Researcher: The starting design is a nanobody against a 3'-5' exoribonuclease from candidate phyla bacteria, possibly one domain of that enzyme. How does it sit?

Target: MTFKPFTDNIIFYDTEFSSLDPYKGEIISIGAVKMNGEEFYCELEFDGEYSDWVKENLLYTLTAPKVSRAEAQELLLEFVGPNKPYMLAYVNQFDTIYTHKLFGGREVDRSPFYWLPLDFASVLVGLGYNPEVFKADDYTKLAKELGVPIKTGHTHNALDDAKFLREIYLALITKR

Starting nanobody: EVQLVESGGGLVQAGGSLRLSCVASGIIYKLLMTAWYRQPPGNERDWVATIIGSKTKYADSVKGRFTVSRDNAKNTLYLQMNSLEPEDTATYYCWDNRGNIWGQGTLVTVSS

Co-folded model of the target and the binder:
């Protein structure tokens, strides 16, 4: 099942966090891809506590140079630009909240993204797909159905995940 | 696809200089954050230098001897290495944040 999107001013976005507690957790990596395929990745310095799951499943994957939180803001602003694109993310509530925190919290206008987030899990529901495909292994069934190349291994790299999200999305809008 | 290709490595005597280049291909947009790392024989990859926008950062072991620079028109990152020491012997890699990609590396050997 496919759809015609109302805009192409979209950035595909994924983050990894130190924990799921939105008051204590912070972004530790950002992956982003524009509609035209331009890519962005950074890993952020973090001095706090990681959840046990993050220690066991994410930290060994974080091998790129790290930046301060202020540097991440500058880099992301430069990448996103001034046109306030929609952030499209899987289970977007976390990506939006943690990105909002990165930019200092209280006003949606401090973020480079438009205030109305696009949640890909909800797009899947609207198209009649099971949204429980949020894990990489579950993506195999959806990717095969859509003809999208299947990523291998259990990676938690935010850029790879954002790229995969874009590939799935593009397959959903090109079927007619 | 995006690829990074390092060049300029080789054998040099202690006290000498080399300039490494890293050319980004398949990228049609401005580089934002780029870095040099090095891997001494039998060791882990160590950070050397980073460019973020117009700012540069260096590992303590190379400050004053190495200079990182970038030519955005050519999508090329440079590492000027002066006053080389045997401890600088390593395979040197470049990295780019836009694609989270590494080059294949260029070997630098500094003889005493």
């Amino acid at each position: 099942m496919t759809f015609k999107p109302f805009t192409d001013n979209i950035i595909f976005y994924d983050t990894e966090f130190s924990s799921l507690d939105p008051y204590k957790g912070e972004i530790i990596s950002i992956g982003a891809v524009k509609m035209n395929g331009e890519e962005f990745y950074c890993e952020l310095e973090f001095d706090g506590e990681y959840s046990d799951w993050v220690k066991e499943n994410l930290l060994y994957t974080l091998t790129a140079p790290k930046v301060s939180r202020a540097e991440a803001q500058e880099l992301l602003l430069e990448f996103v630009g001034p046109n306030k694109p929609y952030m499209l993310a899987y289970v977007n509530q976390f990506d939006t909240i943690y990105t909002h925190k990165l930019f200092g919290g209280r006003e949606v206008d401090r973020s480079p993204f438009y205030w109305l987030p696009l949640d890909f899990a909800s797009v899947l529901v609207g198209l009649g797909y099971n949204p429980e495909v949020f894990k990489a292994d579950d993506y195999t069934k959806l990717a095969k159905e859509l003809g999208v190349p299947i990523k291998t291994g259990h990676t938690h790299n935010a850029l790879d995940d954002a790229k995969f999200l874009r590939e799935i999305y593009l397959a959903l809008i090109t079927k007619r | 696809e995006v690829q990074l290709v390092e060049s300029g490595g080789g054998l040099v005597q202690a006290g000498g200089s080399l300039r490494l280049s890293c050319v980004a291909s398949g990228i049609i947009y401005k580089l934002l954050m780029t870095a040099w790392y090095r891997q001494p024989p039998g060791n882990e990859r160590d950070w050397v230098a980073t460019i973020i926008g117009s700012k540069t950062k260096y590992a303590d072991s190379v400050k004053g001897r190495f200079t990182v620079s970038r030519d955005n028109a050519k999508n090329t990152l440079y590492l000027q290495m002066n006053s080389l020491e045997p401890e600088d012997t390593a395979t040197y890699y470049c990295w780019d944040n836009r694609g989270n990609i590494w080059g294949q590396g260029t070997l630098v050997t500094v003889s005493s």

Modeller: Every structure and binding effect here is computed, not measured. Numbering is sequential along each chain, not by antibody convention. The nanobody's Asn97 pairs backbones with Tyr41 on a target strand. Its Leu32, Met33 and Ile52 cover a greasy patch around the target's Phe40, Val67, Leu75 and Phe79, while its Tyr37 and Trp95 rest on a target loop at Pro65. Nanobody Lys30, Lys57 and Arg98 form salt bridges with target Glu78, Glu71 and Glu38, respectively.

Researcher: Each round makes swaps in the best nanobody so far, the template. First comes arginine in place of Leu31, which has no steady contact, and isoleucine in place of Leu32, which touches the target's Phe40, Glu78 and Phe79. Is predicted binding stronger or weaker?

Modeller: Stronger, so this becomes the template. Ile32 lies against the target's Leu75 and Glu78, while Arg31 finds no steady partner. Positive charge near an acidic surface may help, but neither swap can be credited alone.

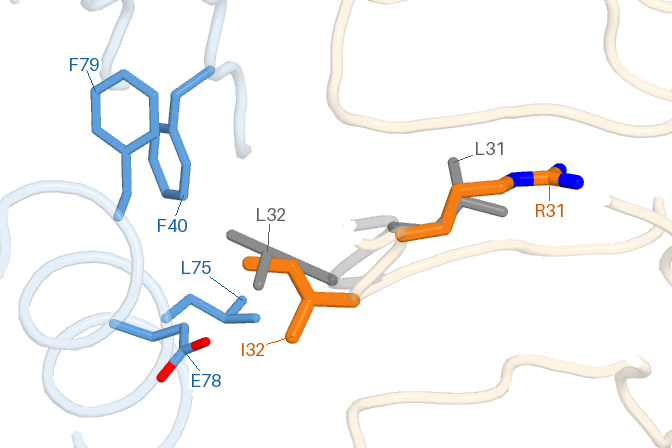
Arg31 and Ile32 near target Phe40, Leu75, Glu78 and Phe79, with old side chains gray, new ones orange and target residues blue. These views use one predicted model apiece and draw its polar contacts as dashes; the description keeps to bonds found in a majority of the models.

Researcher: Next is proline in place of Ile52, which rests on target Glu71 and Leu75, and glutamate in place of Lys57, which pairs with that Glu71. Does this improve predicted binding?

Modeller: No, it makes it far worse, with no reliable pose. Glutamate probably repels the lysine's former partner, and proline may distort CDR2.

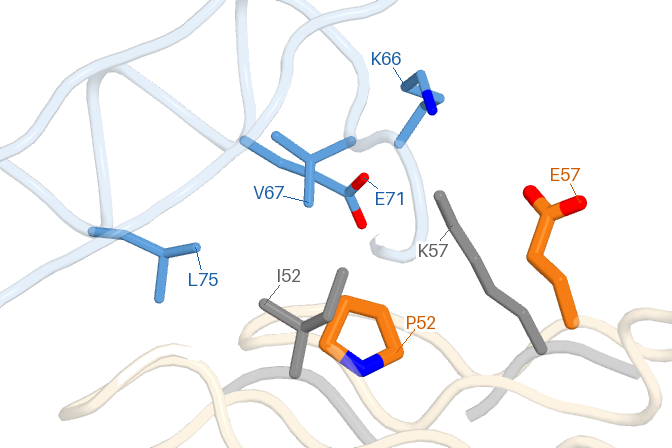
Pro52 and Glu57 with target Lys66, Val67, Glu71 and Leu75.

Researcher: Take phenylalanine in place of Lys30, the partner of target Glu78, and glycine in place of Asn97, which hydrogen-bonds to the backbone of target Tyr41. Do they improve or worsen modelled binding?

Modeller: They worsen it greatly, leaving the placement uncertain. Phenylalanine cannot form a salt bridge, and flexible glycine may loosen the backbone pairing.

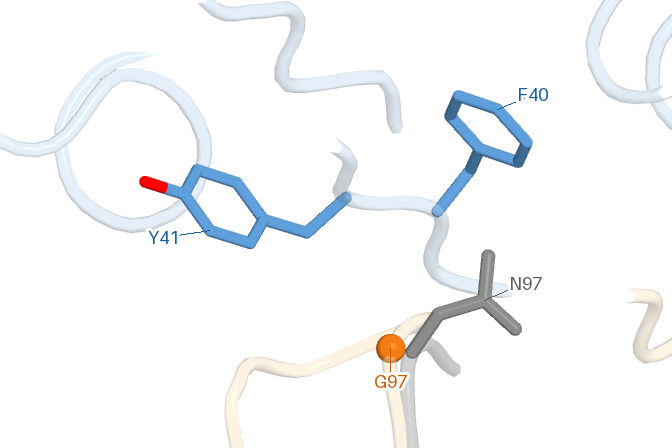
Gly97, overlaid on the template's pose, with target Phe40 and Tyr41.

Researcher: Is arginine in place of Tyr29, which leans on target Glu38, a predicted upgrade?

Modeller: No, it's a downgrade. Arg29 forms a salt bridge with Glu38, but the nanobody's Arg98 loses its hydrogen bond to the backbone of target Glu39. The new charge pair apparently doesn't repay the loss of that bond and the ring's packing.

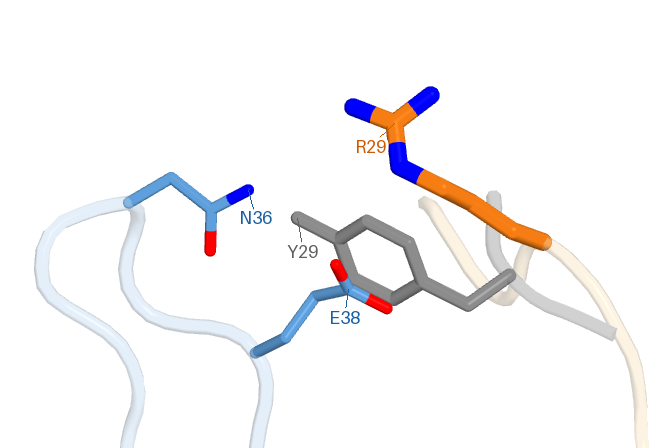
Arg29 with target Asn36 and Glu38.

Researcher: Now combine arginine in place of Tyr29, beside target Glu38, with phenylalanine in place of Ile52, over target Glu71 and Leu75. Does computed binding rise?

Modeller: No, it falls steeply, and no convincing pose emerges. Arg29 alone costs less, which suggests that the ring at 52 adds harm, perhaps by crowding the target helix.

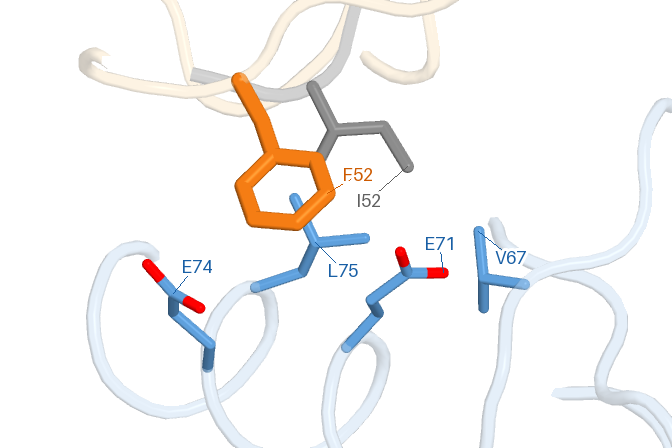
Phe52 with target Val67, Glu71, Glu74 and Leu75.

Researcher: Met33 touches the target's Pro65, Val67 and Leu75. How does leucine in place of Met33 change predicted binding?

Modeller: It leaves it about as is, and the template keeps methionine. Leucine gives up Pro65 but holds Val67 and Leu75, so a similarly sized hydrophobic group seems to serve.

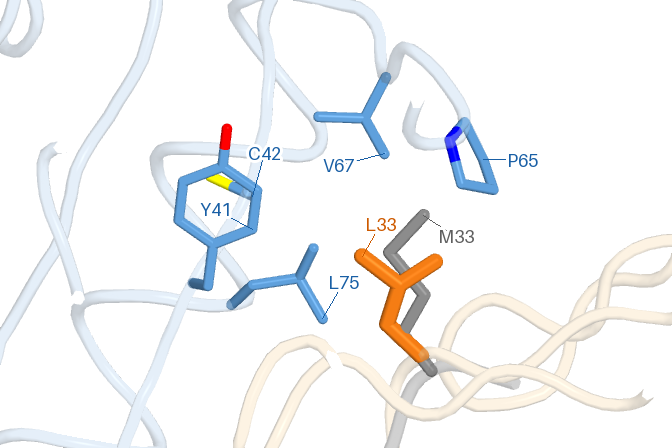
Leu33 with target Tyr41, Cys42, Pro65, Val67 and Leu75.

Researcher: Consider proline in place of Asn97, bonded to target Tyr41, and aspartate in place of Gly99, which only grazes target Glu39 and Leu159. Stronger or weaker in the predictions?

Modeller: Far weaker, without a dependable pose. Proline lacks the amide hydrogen often needed for strand pairing, and aspartate would put negative charge near Glu39. Either could be responsible.

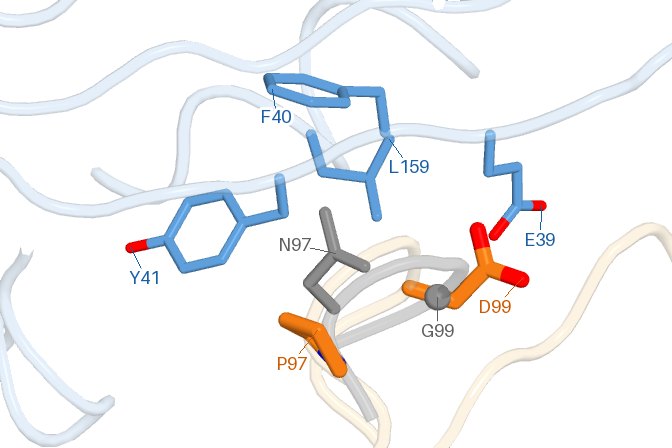
Pro97 and Asp99, overlaid on the template's pose, with target Glu39, Phe40, Tyr41 and Leu159.

Researcher: This round puts aspartate in place of Tyr29, leucine in place of Met33, phenylalanine in place of Trp95 and asparagine in place of Gly99. On the target, the old residues respectively touch Glu38, the patch around Val67, the loop at Ala64 and Pro65, and, faintly, Glu39 and Leu159. Does modelled binding improve?

Modeller: No, it gets much worse, and the nanobody has no clear placement. Leu33 is neutral alone, so suspicion falls on an acid facing Glu38, a smaller ring over Pro65, or the added side chain at 99.

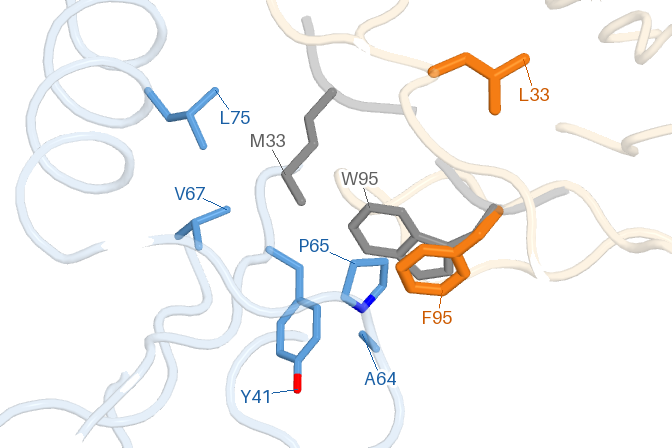
Phe95 and Leu33, overlaid on the template's pose, with target Tyr41, Ala64, Pro65, Val67 and Leu75.

Researcher: Does lysine in place of Gly99 alone, just brushing target Glu39 and Leu159, improve or worsen predicted binding?

Modeller: It worsens it sharply, with no trustworthy pose, although its charge complements Glu39. Aspartate and asparagine here also belong to poorly ranked variants, so this spot may need glycine's small size or backbone freedom.

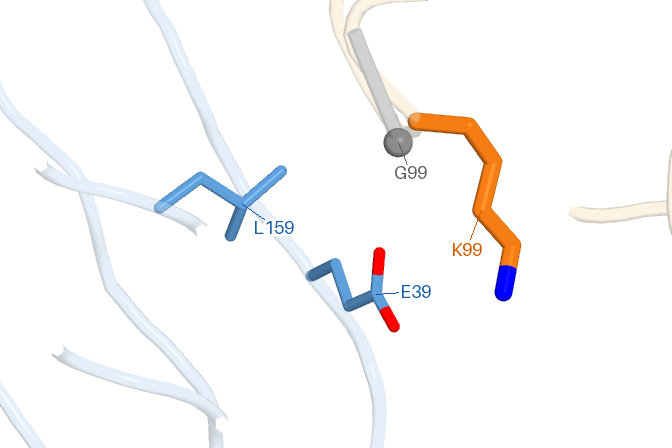
Lys99 with target Glu39 and Leu159.

Researcher: Next come proline in place of Lys30, phenylalanine in place of Arg31, leucine in place of Ile32 and arginine in place of Gly53. Lys30 pairs with target Glu78, Ile32 touches target Leu75 and Glu78, and the others have no steady contact. Is that a predicted upgrade?

Modeller: Yes, and it becomes the template. Arg53 forms salt bridges with the target's Glu74 and Glu78 and lies along its Leu75, while Leu32 reaches its Phe40, Leu75 and Glu78. Pro30 and Phe31 hold no steady contact, and the nanobody's Arg98 lets go of target Glu39 and Phe79. Arginine's long, charged side chain plausibly suits this acidic yet partly greasy helix, though its share isn't isolated.

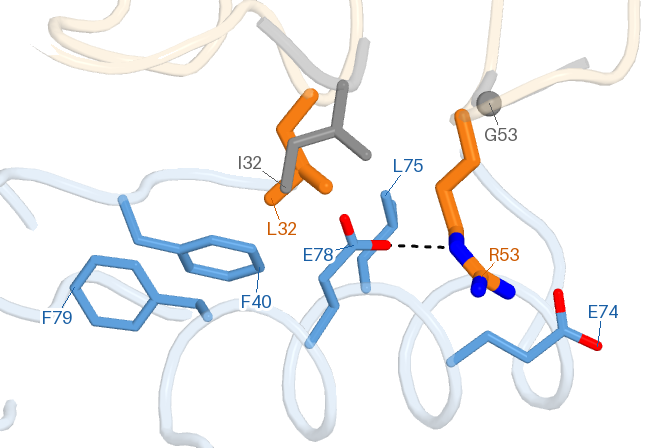
Leu32 and Arg53 with target Phe40, Glu74, Leu75, Glu78 and Phe79.

Researcher: Ala35 sits against target Pro65. Does computed binding rise with phenylalanine in place of Ala35?

Modeller: No, it drops heavily, and the pose becomes uncertain. A space that fits a methyl group probably cannot take a ring.

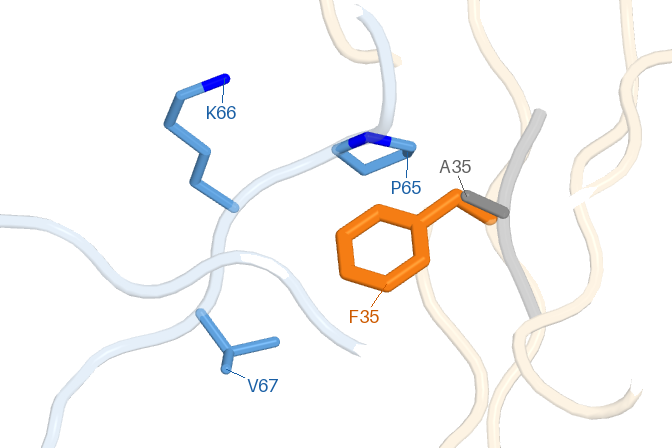
Phe35 with target Pro65, Lys66 and Val67.

Researcher: On this template, Met33 still touches target Pro65, Val67 and Leu75. What does leucine in place of Met33 do to predicted binding now?

Modeller: It boosts it, and Leu33 is carried forward. Leucine again touches Val67 and Leu75, so the contacts don't explain the different result. The changed neighbours in the nanobody may matter.

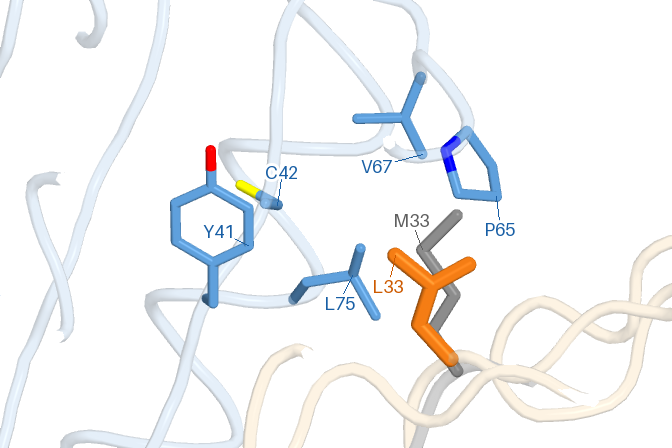
Leu33 with target Tyr41, Cys42, Pro65, Val67 and Leu75.

Researcher: Take histidine in place of Arg53, which meets target Glu74, Leu75 and Glu78, and arginine in place of Asn100, which rests on target Tyr41. Is modelled binding stronger or weaker?

Modeller: Much weaker. His53 still touches those residues and hydrogen-bonds to Glu78, but the salt bridges are gone. Arg100 keeps Tyr41 and adds a hydrogen bond to target Asn157 and a salt bridge with target Asp160. The nanobody's Gly99 gains a hydrogen bond to target Glu39, while its Tyr29 loses the one it makes there in the template. Losing charge at 53 may outweigh the gains, though the swaps aren't separated.

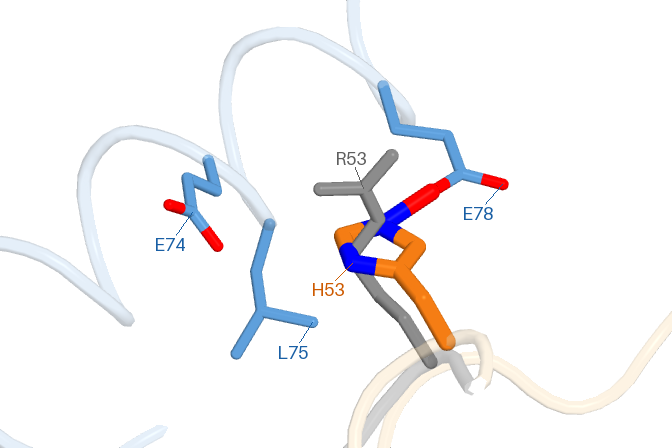
His53 with target Glu74, Leu75 and Glu78.

Researcher: Ser54 has no steady target contact. Does aspartate in place of Ser54 improve predicted binding?

Modeller: No, it's roughly neutral, and serine stays. Aspartate finds no partner either, and is probably too distant for its charge to matter.

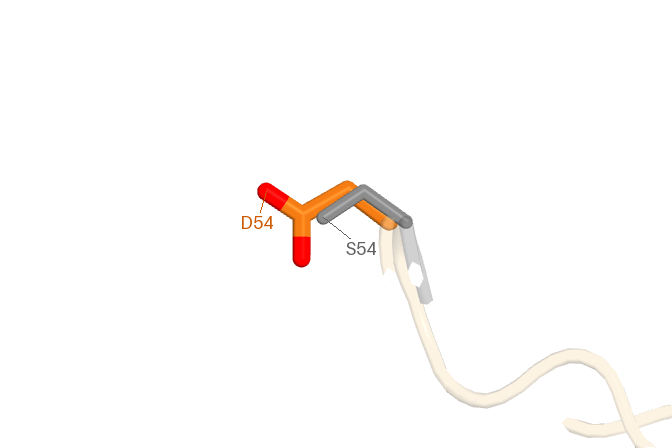
Asp54, with no target residue close enough to draw.

Researcher: Now it's asparagine in place of Tyr29, alanine in place of Leu32, glutamine in place of Arg53 and tyrosine in place of Asn97. On the target, the old residues respectively hold Glu38 and Glu39; Phe40, Glu78 and Phe79; Glu74, Leu75 and Glu78; and Tyr41. Does that improve or worsen computed binding?

Modeller: It worsens it severely, leaving no credible pose. Packing, charge pairing and strand bonding are probably all disturbed, so no single swap takes the blame.

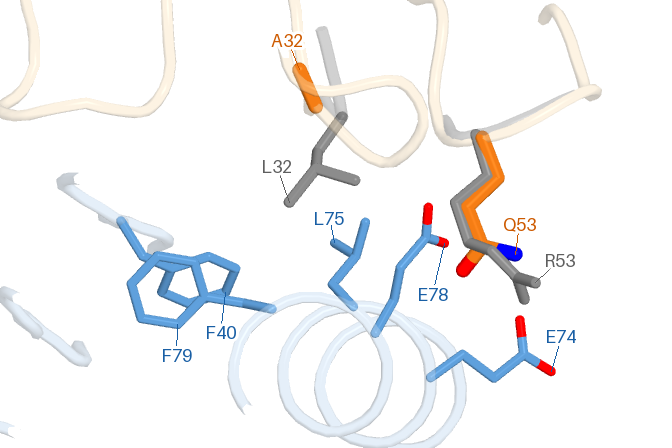
Gln53 and Ala32, overlaid on the template's pose, with target Phe40, Glu74, Leu75, Glu78 and Phe79.

Researcher: Consider lysine in place of Pro30 and glutamine in place of Thr34, neither old residue having a steady contact. Is this a predicted upgrade?

Modeller: Yes, and both enter the template. Lys30 regains its salt bridge with target Glu78, while Gln34 has no steady partner. The nanobody's Lys55 now pairs with target Glu71, and its Arg53 leaves target Leu75. Better charge matching along the helix is a plausible reason, though Gln34 could help indirectly.

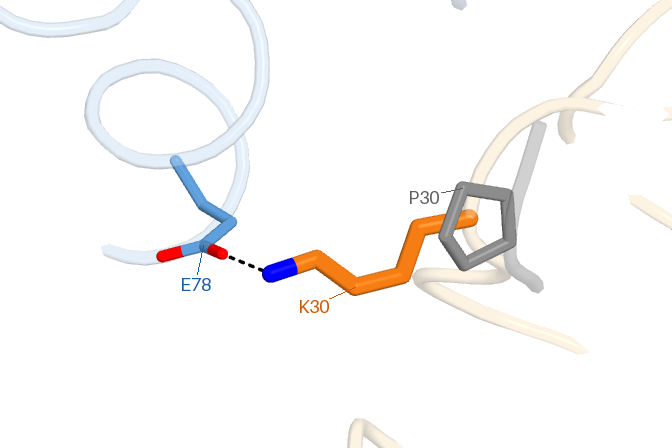
Lys30 with target Glu78.

Researcher: Take proline in place of Leu32, which covers target Phe40, Glu78 and Phe79, and arginine in place of Asn97, bonded to target Tyr41. Does modelled binding rise?

Modeller: No, it falls a long way, with no settled pose. Proline may bend CDR1 away from the greasy patch, and arginine may fit the strand pairing less well than compact asparagine.

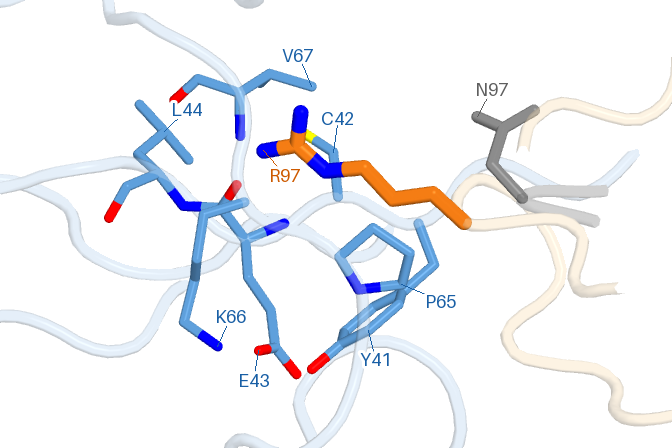
Arg97, overlaid on the template's pose, with target Tyr41, Cys42, Glu43, Leu44, Pro65, Lys66 and Val67.

Researcher: Leu33 touches target Val67 and Leu75. How does alanine in place of Leu33 change predicted binding?

Modeller: It erodes it badly. Alanine reaches only Leu75, and the nanobody's Tyr29 loses its bond to target Glu39, although its Arg98 gains a salt bridge with target Glu38 and a backbone bond with target Phe40. Alanine probably leaves a gap that methionine or leucine fills.

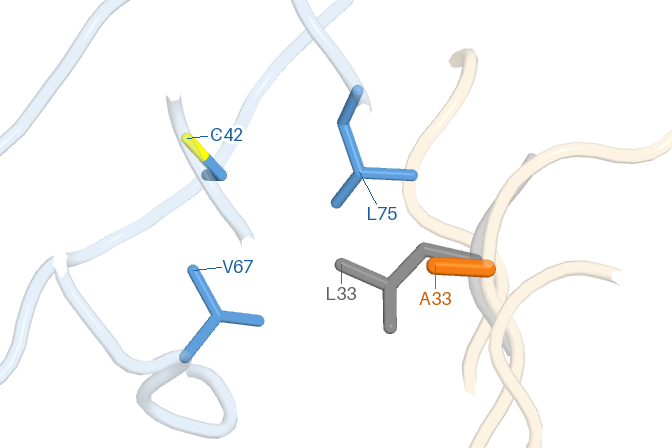
Ala33 with target Cys42, Val67 and Leu75.

Researcher: Which design is best overall, and what does this target want?

Modeller: The current template, which has a confidently modelled interface and is predicted to bind far better than the start. It differs from the start by Phe31, Leu33, Gln34 and Arg53.

Best nanobody: EVQLVESGGGLVQAGGSLRLSCVASGIIYKFLLQAWYRQPPGNERDWVATIIRSKTKYADSVKGRFTVSRDNAKNTLYLQMNSLEPEDTATYYCWDNRGNIWGQGTLVTVSS

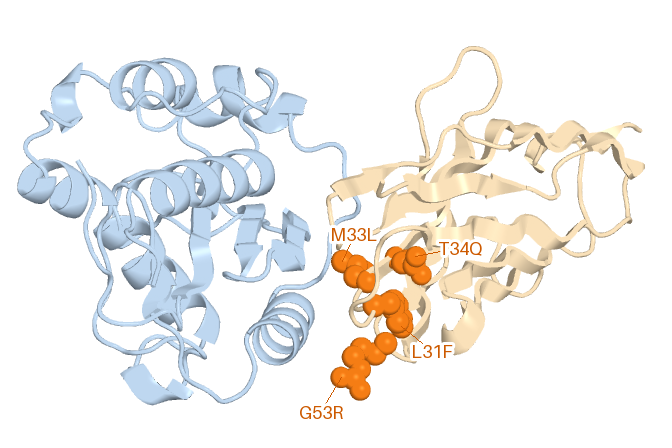
The whole final complex, with the target pale blue, the nanobody pale orange and side chains that differ from the start as orange spheres.

Modeller: The predictions favor medium-sized hydrophobic side chains at nanobody positions 32, 33 and 52, covering the target's Phe40, Val67, Leu75 and Phe79. Around them, they favor positive charge, with Lys30 and Arg53 facing target Glu78, and Lys55 and Lys57 facing target Glu71. Along the target strand, they favor keeping Tyr29 at Glu38 and Glu39, and Asn97 and Asn100 at Tyr41. Every replacement of Asn97 fares poorly, though always alongside other swaps. The target's Pro65 is cradled by the nanobody's small Ala35 and aromatic Tyr37, Trp95 and Trp102.

The clearest things to avoid, judging by single swaps, are a bulky ring at 35, lysine at 99, alanine at 33 and arginine at 29. Combined swaps also argue against acids facing the target's glutamates and prolines at 32, 52 or 97. A new salt bridge alone is no assurance of better predicted binding when close packing is given up for it.